Shaping a nanobody against DhaM

The target is DhaM, the phosphoryl donor subunit of dihydroxyacetone kinase from Macrococcus armenti.

Target sequence: MEILIVSHSEDVAKGTKVLLEQMAKDVVVKTTGGINGEIGTSIDDIIEMFDSVEGEAICFYDIGSSKMNIEMALEMNDYSNIHIAHYPVLEGAFLASVESILGKNTDEIFESLAQNFKEKIK

Starting nanobody, numbered sequentially rather than by an antibody scheme: QVQLQESGGGLVQPGGSLRLSCAASGSSFSILASGWYRQTPGNQRELVATILFTGFPAYADSLKGRFTISRENAENTVYLQMNSLKPEDTAIYYCKYDVELGDGTLYDYWGQGTQVTVSS

In silico complex, binder last:
């Protein structure tokens, strides 16, 4: 299981990855965010990250325009193994990382997310 | 340096309760997460519960509902309330603090462990 983070800020994405890997040893976290050191998301970078995933993944995002780029990437290729989480990035990815290390599958993790958080609204 | 002081372990009957505590002290650190692991002889340490600096907790499945993790920010102390204890909960319990040091280094500190024994 891999945890994916898409943020408009490169620093936010990378900082979140570092924290998750410190707190949940052996978790695989992949990130994308920023465009040449500035705020934004790149659909090409999202596609590259999605293409690198082996097996199942849960993808978190920070804001609505990141979600739009993720949705566009999903329309361009078949990524049935990548599950988009509409939950808070830090606390959601923390829960998913811990439960991934405990061996839970995507369905079990999404059940936990739904029990602990309200789903984001478009 | 960060020093950890664990307390609250001991011998208890099945169905009983214990409250573990672990206080962190030292200079120039910020707590990112803290938690509890346990270990039986011949096995790896396993996660019991962990709590993020925001107060959000995560639990191992087999322990959910019986154990509650909480923290006290003013004293840098994490607690594990263990209820409805069973003989299989017998283990050495270790607290862990994930911290950011004053120089920005991320580091984890482990307590020395406290024995919990559940037996009639």
């Amino acid at each position: 299981m891999e945890i994916l983070i898409v943020s408009h800020s490169e620093d936010v994405a990378k900082g979140t990855k570092v924290l998750l890997e410190q707190m949940a040893k052996d978790v695989v976290v992949k990130t994308t965010g920023g465009i040449n050191g500035e705020i934004g998301t790149s659909i090409d970078d999202i596609i590259e990250m999605f293409d690198s995933v082996e097996g199942e993944a849960i993808c978190f995002y920070d804001i609505g325009s990141s979600k739009m780029n993720i949705e566009m990437a999903l329309e361009m290729n078949d990524y049935s193994n990548i599950h988009i989480a509409h939950y808070p990035v830090l606390e959601g990815a923390f829960l998913a990382s811990v439960e991934s290390i405990l061996g839970k599958n995507t369905d079990e993790i999404f059940e936990s997310l739904a029990q602990n958080f309200k789903e984001k609204i478009k | 340096q960060v020093q950890l002081q664990e307390s609250g372990g001991g011998l208890v009957q099945p169905g009983g309760s214990l409250r573990l505590s672990c206080a962190a002290s030292g200079s120039s650190f910020s707590i990112l997460a803290s938690g509890w692991y346990r270990q039986t002889p011949g096995n790896q340490r396993e996660l019991v519960a962990t709590i993020l600096f925001t107060g959000f907790p995560a639990y191992a499945d087999s322990l959910k509902g019986r154990f509650t993790i909480s923290r006290e920010n003013a004293e840098n102390t994490v607690y594990l309330q263990m209820n409805s204890l069973k003989p299989e909960d017998t283990a050495i319990y270790y607290c862990k603090y994930d911290v950011e040091l004053g120089d920005g280094t991320l580091y984890d500190y482990w307590g020395q462990g406290t024995q919990v024994t559940v037996s009639s």

All structures here are computed models, and every binding outcome is a prediction drawn from them, not a measurement.

The first step makes two replacements in the binder, L52T in CDR2 and Y107H in CDR3, and predicted binding is much weaker. In the starting design, Leu52 lies against the target's Met23, Leu90, Glu91 and Phe94, while Tyr107 only grazes target Gln22. The variant cannot be placed reliably. A small polar threonine probably suits that largely nonpolar patch poorly, though the two edits cannot be separated. The starting design remains the parent, the best design so far, on which the next step builds.

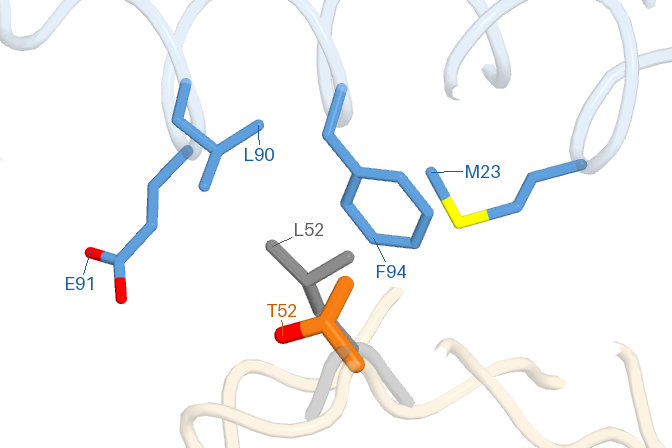
L52T laid onto the parent's pose by target Met23, Leu90, Glu91 and Phe94, with the old side chain gray, the new one orange and target residues blue. Dashes in these pictures mark polar contacts in a single prediction; the discussion ignores those that don't recur across predictions.

The second step pairs L52I with T54F, both in CDR2. The calculation strongly disfavors the pair and finds no dependable binding mode. Isoleucine keeps leucine's greasiness but branches closer to the backbone, and phenylalanine lacks the hydroxyl of Thr54, which hydrogen bonds to target Glu91. Either change could be responsible, and neither is kept.

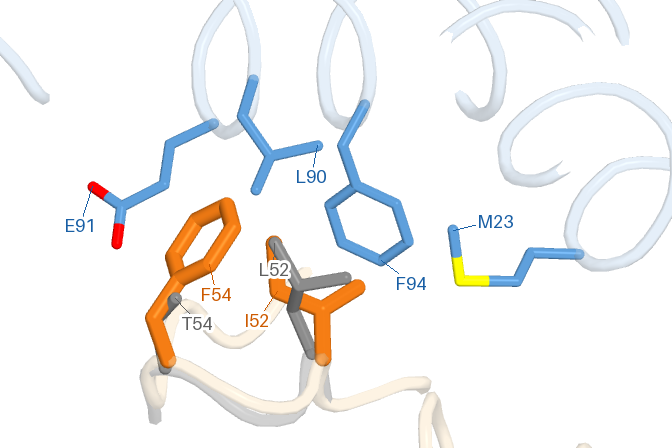
L52I and T54F laid onto the parent's pose, with target Met23, Leu90, Glu91 and Phe94.

Next come A33S in CDR1 and Y107L in CDR3, and predicted binding is improved. Ser33 rests on target Met23 as alanine did, and Leu107, like the tyrosine, only brushes target Gln22. The differences appear nearby: binder Leu32 reaches target Met23, and binder Asp98 gains a hydrogen bond to target Gln22. Against that, binder Leu52 loses target Leu90, and binder Asp61 comes near the like charge of target Glu108. The interface may have settled a little differently, but neither replacement can be credited alone. Both pass into the new parent.

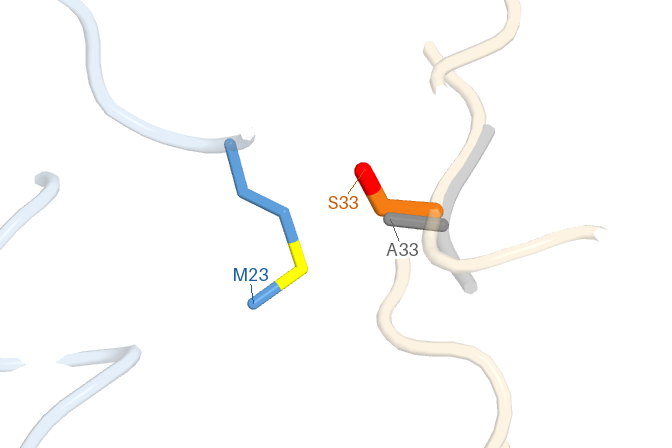
A33S beside target Met23.

With L52N alone, predicted binding is sharply reduced. The parent's Leu52 contacts target Met23, Glu91 and Phe94, whereas the asparagine variant has no trustworthy placement. The two side chains are similar in size, so polarity is the likely problem: burying an amide against methionine and phenylalanine takes away its water without supplying good hydrogen bond partners. Leucine stays.

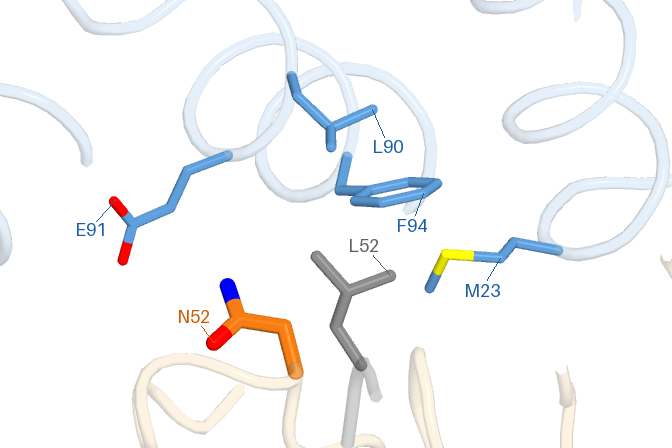
L52N among target Met23, Leu90, Glu91 and Phe94.

D98E lengthens an acidic CDR3 side chain by one methylene, and it is expected to hurt. Glu98 still touches target Gln22 and Met23, but the hydrogen bond that Asp98 makes to Gln22 is gone. Binder Asp108 bonds to that glutamine instead, and binder Leu32 loses target Met23. Since the charge is the same, the shorter reach of aspartate seems to fit better, and the parent keeps it.

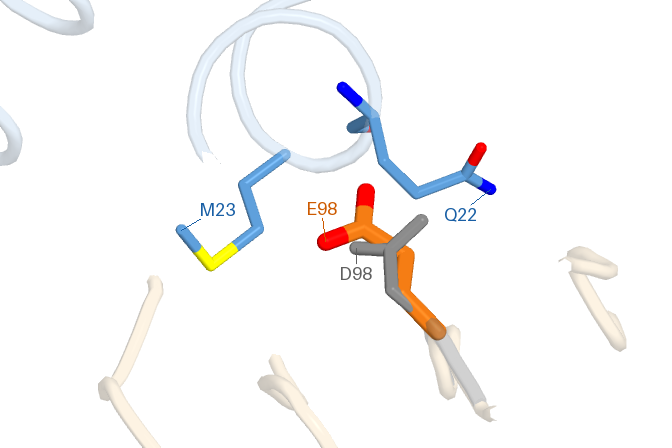
D98E with target Gln22 and Met23.

The CDR2 replacement Y59S is heavily disfavored by the calculation. Tyr59 makes only glancing contact with target Leu102, yet with serine the complex can no longer be modeled with confidence. The contacts do not explain so large an effect. The ring may support the nanobody's own structure, and it is retained.

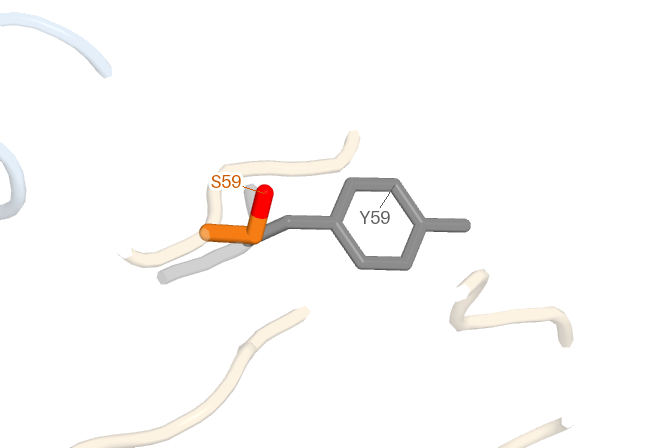
Y59S, with no target residue close enough to be drawn.

The next step tries L52M, and predicted binding is stronger. Met52 keeps leucine's contacts with target Met23, Glu91 and Phe94 and also reaches Leu90, although binder Asp98 slips off target Met23. Methionine is nonpolar like leucine but longer, unbranched and more flexible, which plausibly lets it follow the shape of this patch. The variant becomes the parent.

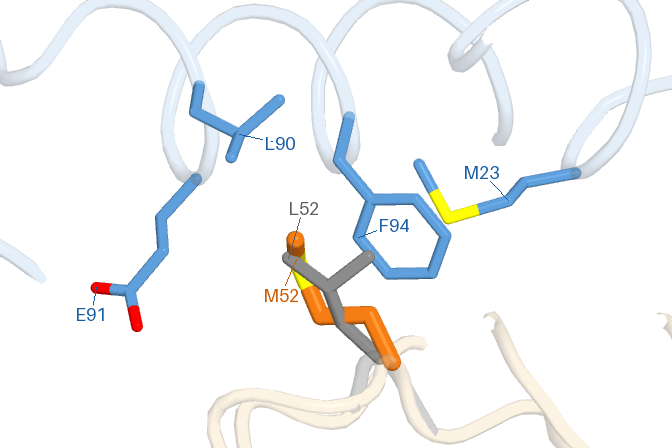
L52M among target Met23, Leu90, Glu91 and Phe94.

Further along CDR2, A58V is expected to help. Ala58 touches only Val98 of the target, while valine spans Phe94, Leu95 and Val98. These residues lie on neighboring turns of a target helix and form a hydrophobic face, so the two added methyl groups probably cover surface that alanine leaves open. Val58 is carried forward in the new parent.

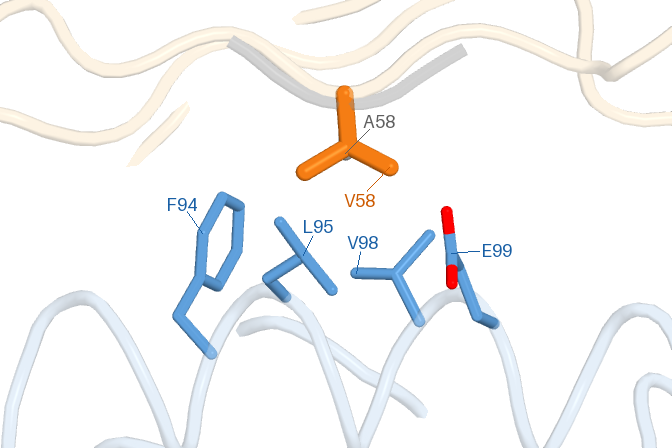
A58V with target Phe94, Leu95, Val98 and Glu99.

F56L in CDR2 together with E100M in CDR3 leaves predicted binding essentially unchanged. Leu56 holds on to the target's Glu91, Asn116 and Phe117 but gives up the ring's contacts with Phe94 and Leu95. Met100 just reaches target Leu19, where glutamate had no lasting contact. Both replacements may be neutral, or a loss may cancel a gain. The parent stands.

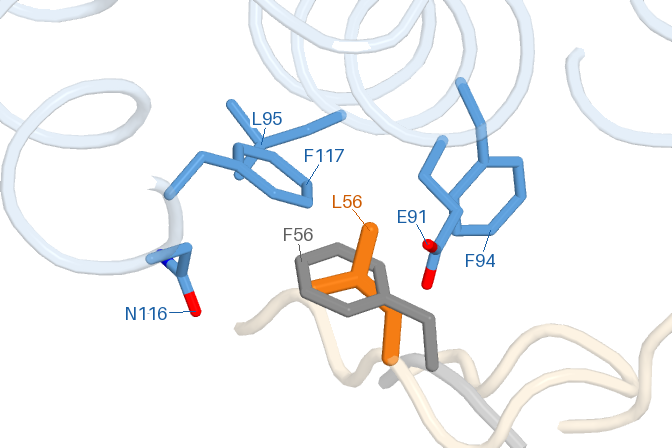
F56L with target Glu91, Phe94, Leu95, Asn116 and Phe117.

The calculation is indifferent to G102S in CDR3. Neither glycine nor serine makes a persistent contact with the target here, so a small added side chain apparently has nothing to gain or disturb. The replacement is not adopted.

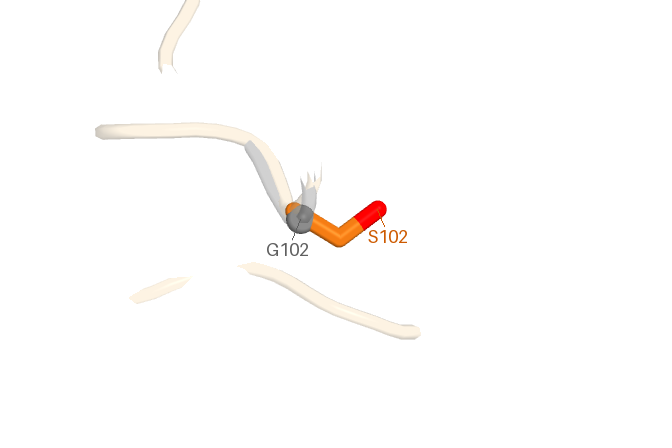
G102S, with no target residue near enough to be shown.

F56Y adds a single hydroxyl to a CDR2 ring, and predicted binding is far weaker. Phe56 nestles among target Glu91, Phe94, Leu95, Asn116 and Phe117, but the tyrosine variant yields no convincing complex. The hydroxyl may crowd this site or be buried without a partner. Since leucine was tolerated, at least alongside E100M, the position seems to accept a smaller nonpolar group more readily than a longer one with a polar tip. Phe56 remains.

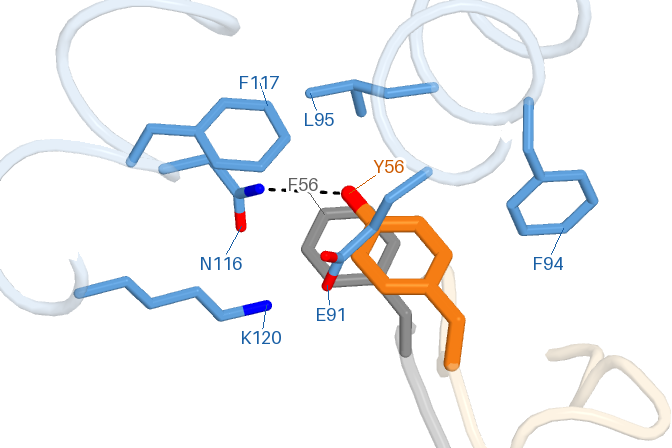
F56Y with target Glu91, Phe94, Leu95, Asn116, Phe117 and Lys120.

M52N tests asparagine in the current parent, and it is expected to hurt badly. Met52 bridges target Met23, Leu90, Glu91 and Phe94, and with the amide in its place the binder's position becomes uncertain. This echoes L52N and supports the inference that the patch is a poor home for a polar group. The parent is kept.

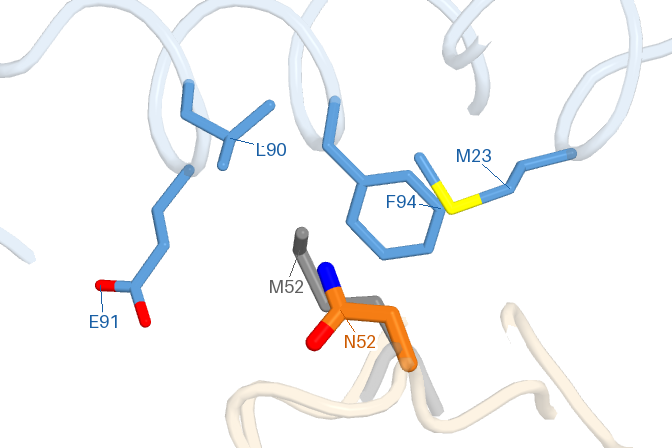
M52N laid onto the parent's pose, with target Met23, Leu90, Glu91 and Phe94.

After P57A in CDR2, predicted binding is about the same. Neither residue engages the target steadily, although binder Thr50 picks up a contact with target Phe94. Proline's rigidity appears dispensable here, even between two contact residues, but alanine offers no advantage and is set aside.

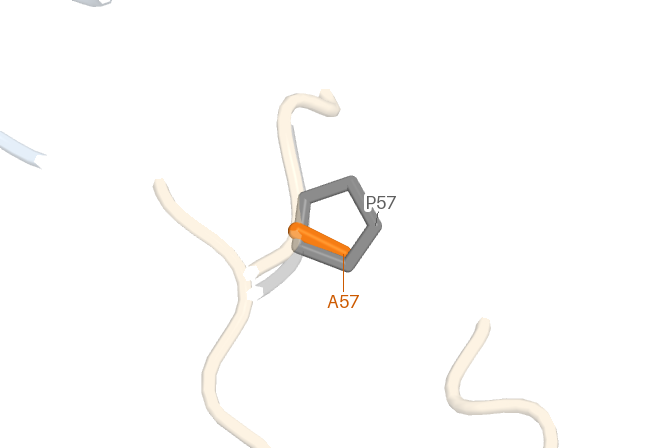
P57A, with no target residue within drawing range.

Combining S34Q in CDR1 with F53W in CDR2 greatly reduces predicted binding. In the parent, Ser34 has no regular target contact and Phe53 leans on target Leu90; the variant has no reliable docked arrangement. Both replacements add bulk. Tryptophan might be too large beside Leu90, or glutamine might disturb the binder's own packing, and this step cannot tell which. Both are dropped.

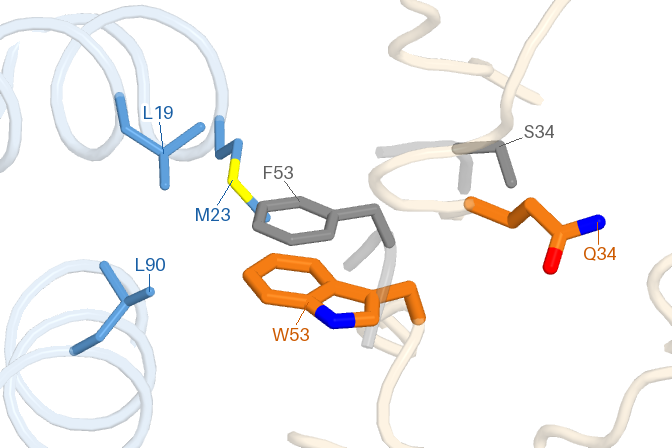
F53W and S34Q with target Leu19, Met23 and Leu90.

V58Y is neither favored nor disfavored by the calculation. Tyrosine keeps target Leu95 and Val98, loses Phe94, and extends to Glu99 and Leu102, making a hydrogen bond to the glutamate. Meanwhile binder Leu47 loses target Leu102, binder Thr50 shifts from target Val98 to Phe94, and binder Asp61 approaches the like charge of target Glu99. The larger side chain seems to redistribute contacts with no net benefit, despite its new hydrogen bond. Valine stays.

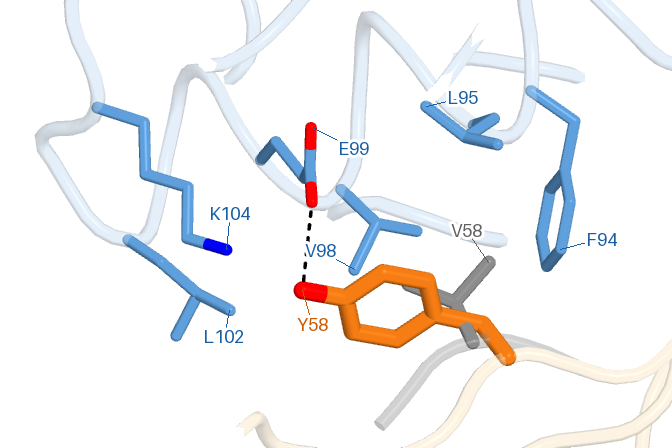
V58Y with target Phe94, Leu95, Val98, Glu99, Leu102 and Lys104.

M52L restores the starting residue at this position, and predicted binding is much weaker. Methionine's contacts with target Met23, Leu90, Glu91 and Phe94 give way to a model too uncertain to interpret. The direction agrees with L52M, but the contacts do not explain the size, since earlier parents docked with leucine. Only Val58 distinguishes this variant from the most recent of those, so positions 52 and 58, which both touch target Phe94, may influence each other. Met52 is retained.

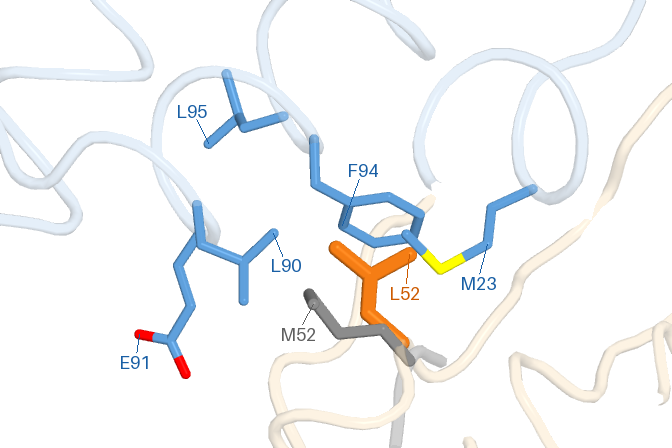
M52L laid onto the parent's pose, with target Met23, Leu90, Glu91, Phe94 and Leu95.

T50Y in CDR2 and D98T in CDR3 are together strongly disfavored by the calculation. The parent's Thr50 sits against target Val98 and its Asp98 hydrogen bonds to target Gln22, while the variant finds no well-defined position. Tyrosine may be too bulky against the helix, and threonine may fail to replace aspartate's bond, but their effects cannot be told apart. Neither is carried forward.

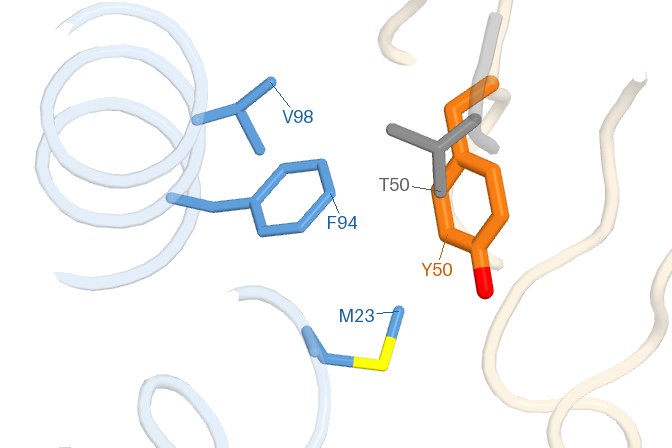
T50Y with target Met23, Phe94 and Val98.

The best design overall is the parent established by A58V, which carries A33S, L52M, A58V and Y107L. Its predicted binding is far stronger than that of the starting nanobody, and confidence in its modeled interface is moderate.

Final sequence: QVQLQESGGGLVQPGGSLRLSCAASGSSFSILSSGWYRQTPGNQRELVATIMFTGFPVYADSLKGRFTISRENAENTVYLQMNSLKPEDTAIYYCKYDVELGDGTLLDYWGQGTQVTVSS

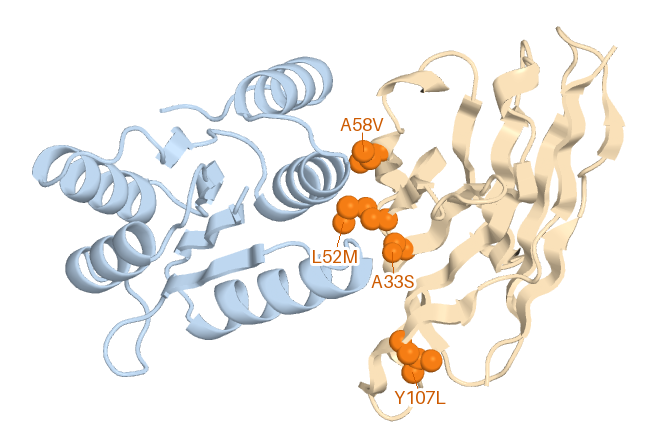
The whole final complex, with the target pale blue, the binder pale orange and the side chains that differ from the start as orange spheres.

Against DhaM, the predictions favor a closely fitted nonpolar surface built mainly from CDR2. Binder position 52 does best with flexible, hydrophobic methionine among target Met23, Leu90, Glu91 and Phe94. Position 56 suits phenylalanine, and perhaps leucine, near target Phe117. Position 58 benefits from more bulk than alanine against target Leu95 and Val98, where valine is enough and tyrosine does about as well. Binder Phe53, Thr50, Leu47 and Leu32 extend the packing onto target Leu90, Val98, Leu102 and Leu19, respectively.

Around this core, the favored design keeps polar links from binder Thr54 to target Glu91, from binder Asp61 to target Lys104, and from binder Asp98 to target Gln22, where aspartate is preferred to glutamate. The predictions argue against polar residues or a return to leucine at binder position 52, a ring hydroxyl at 56, and serine in place of Tyr59. Large aromatic replacements at 50, 53 and 54 also look risky, though each was tested only alongside another edit.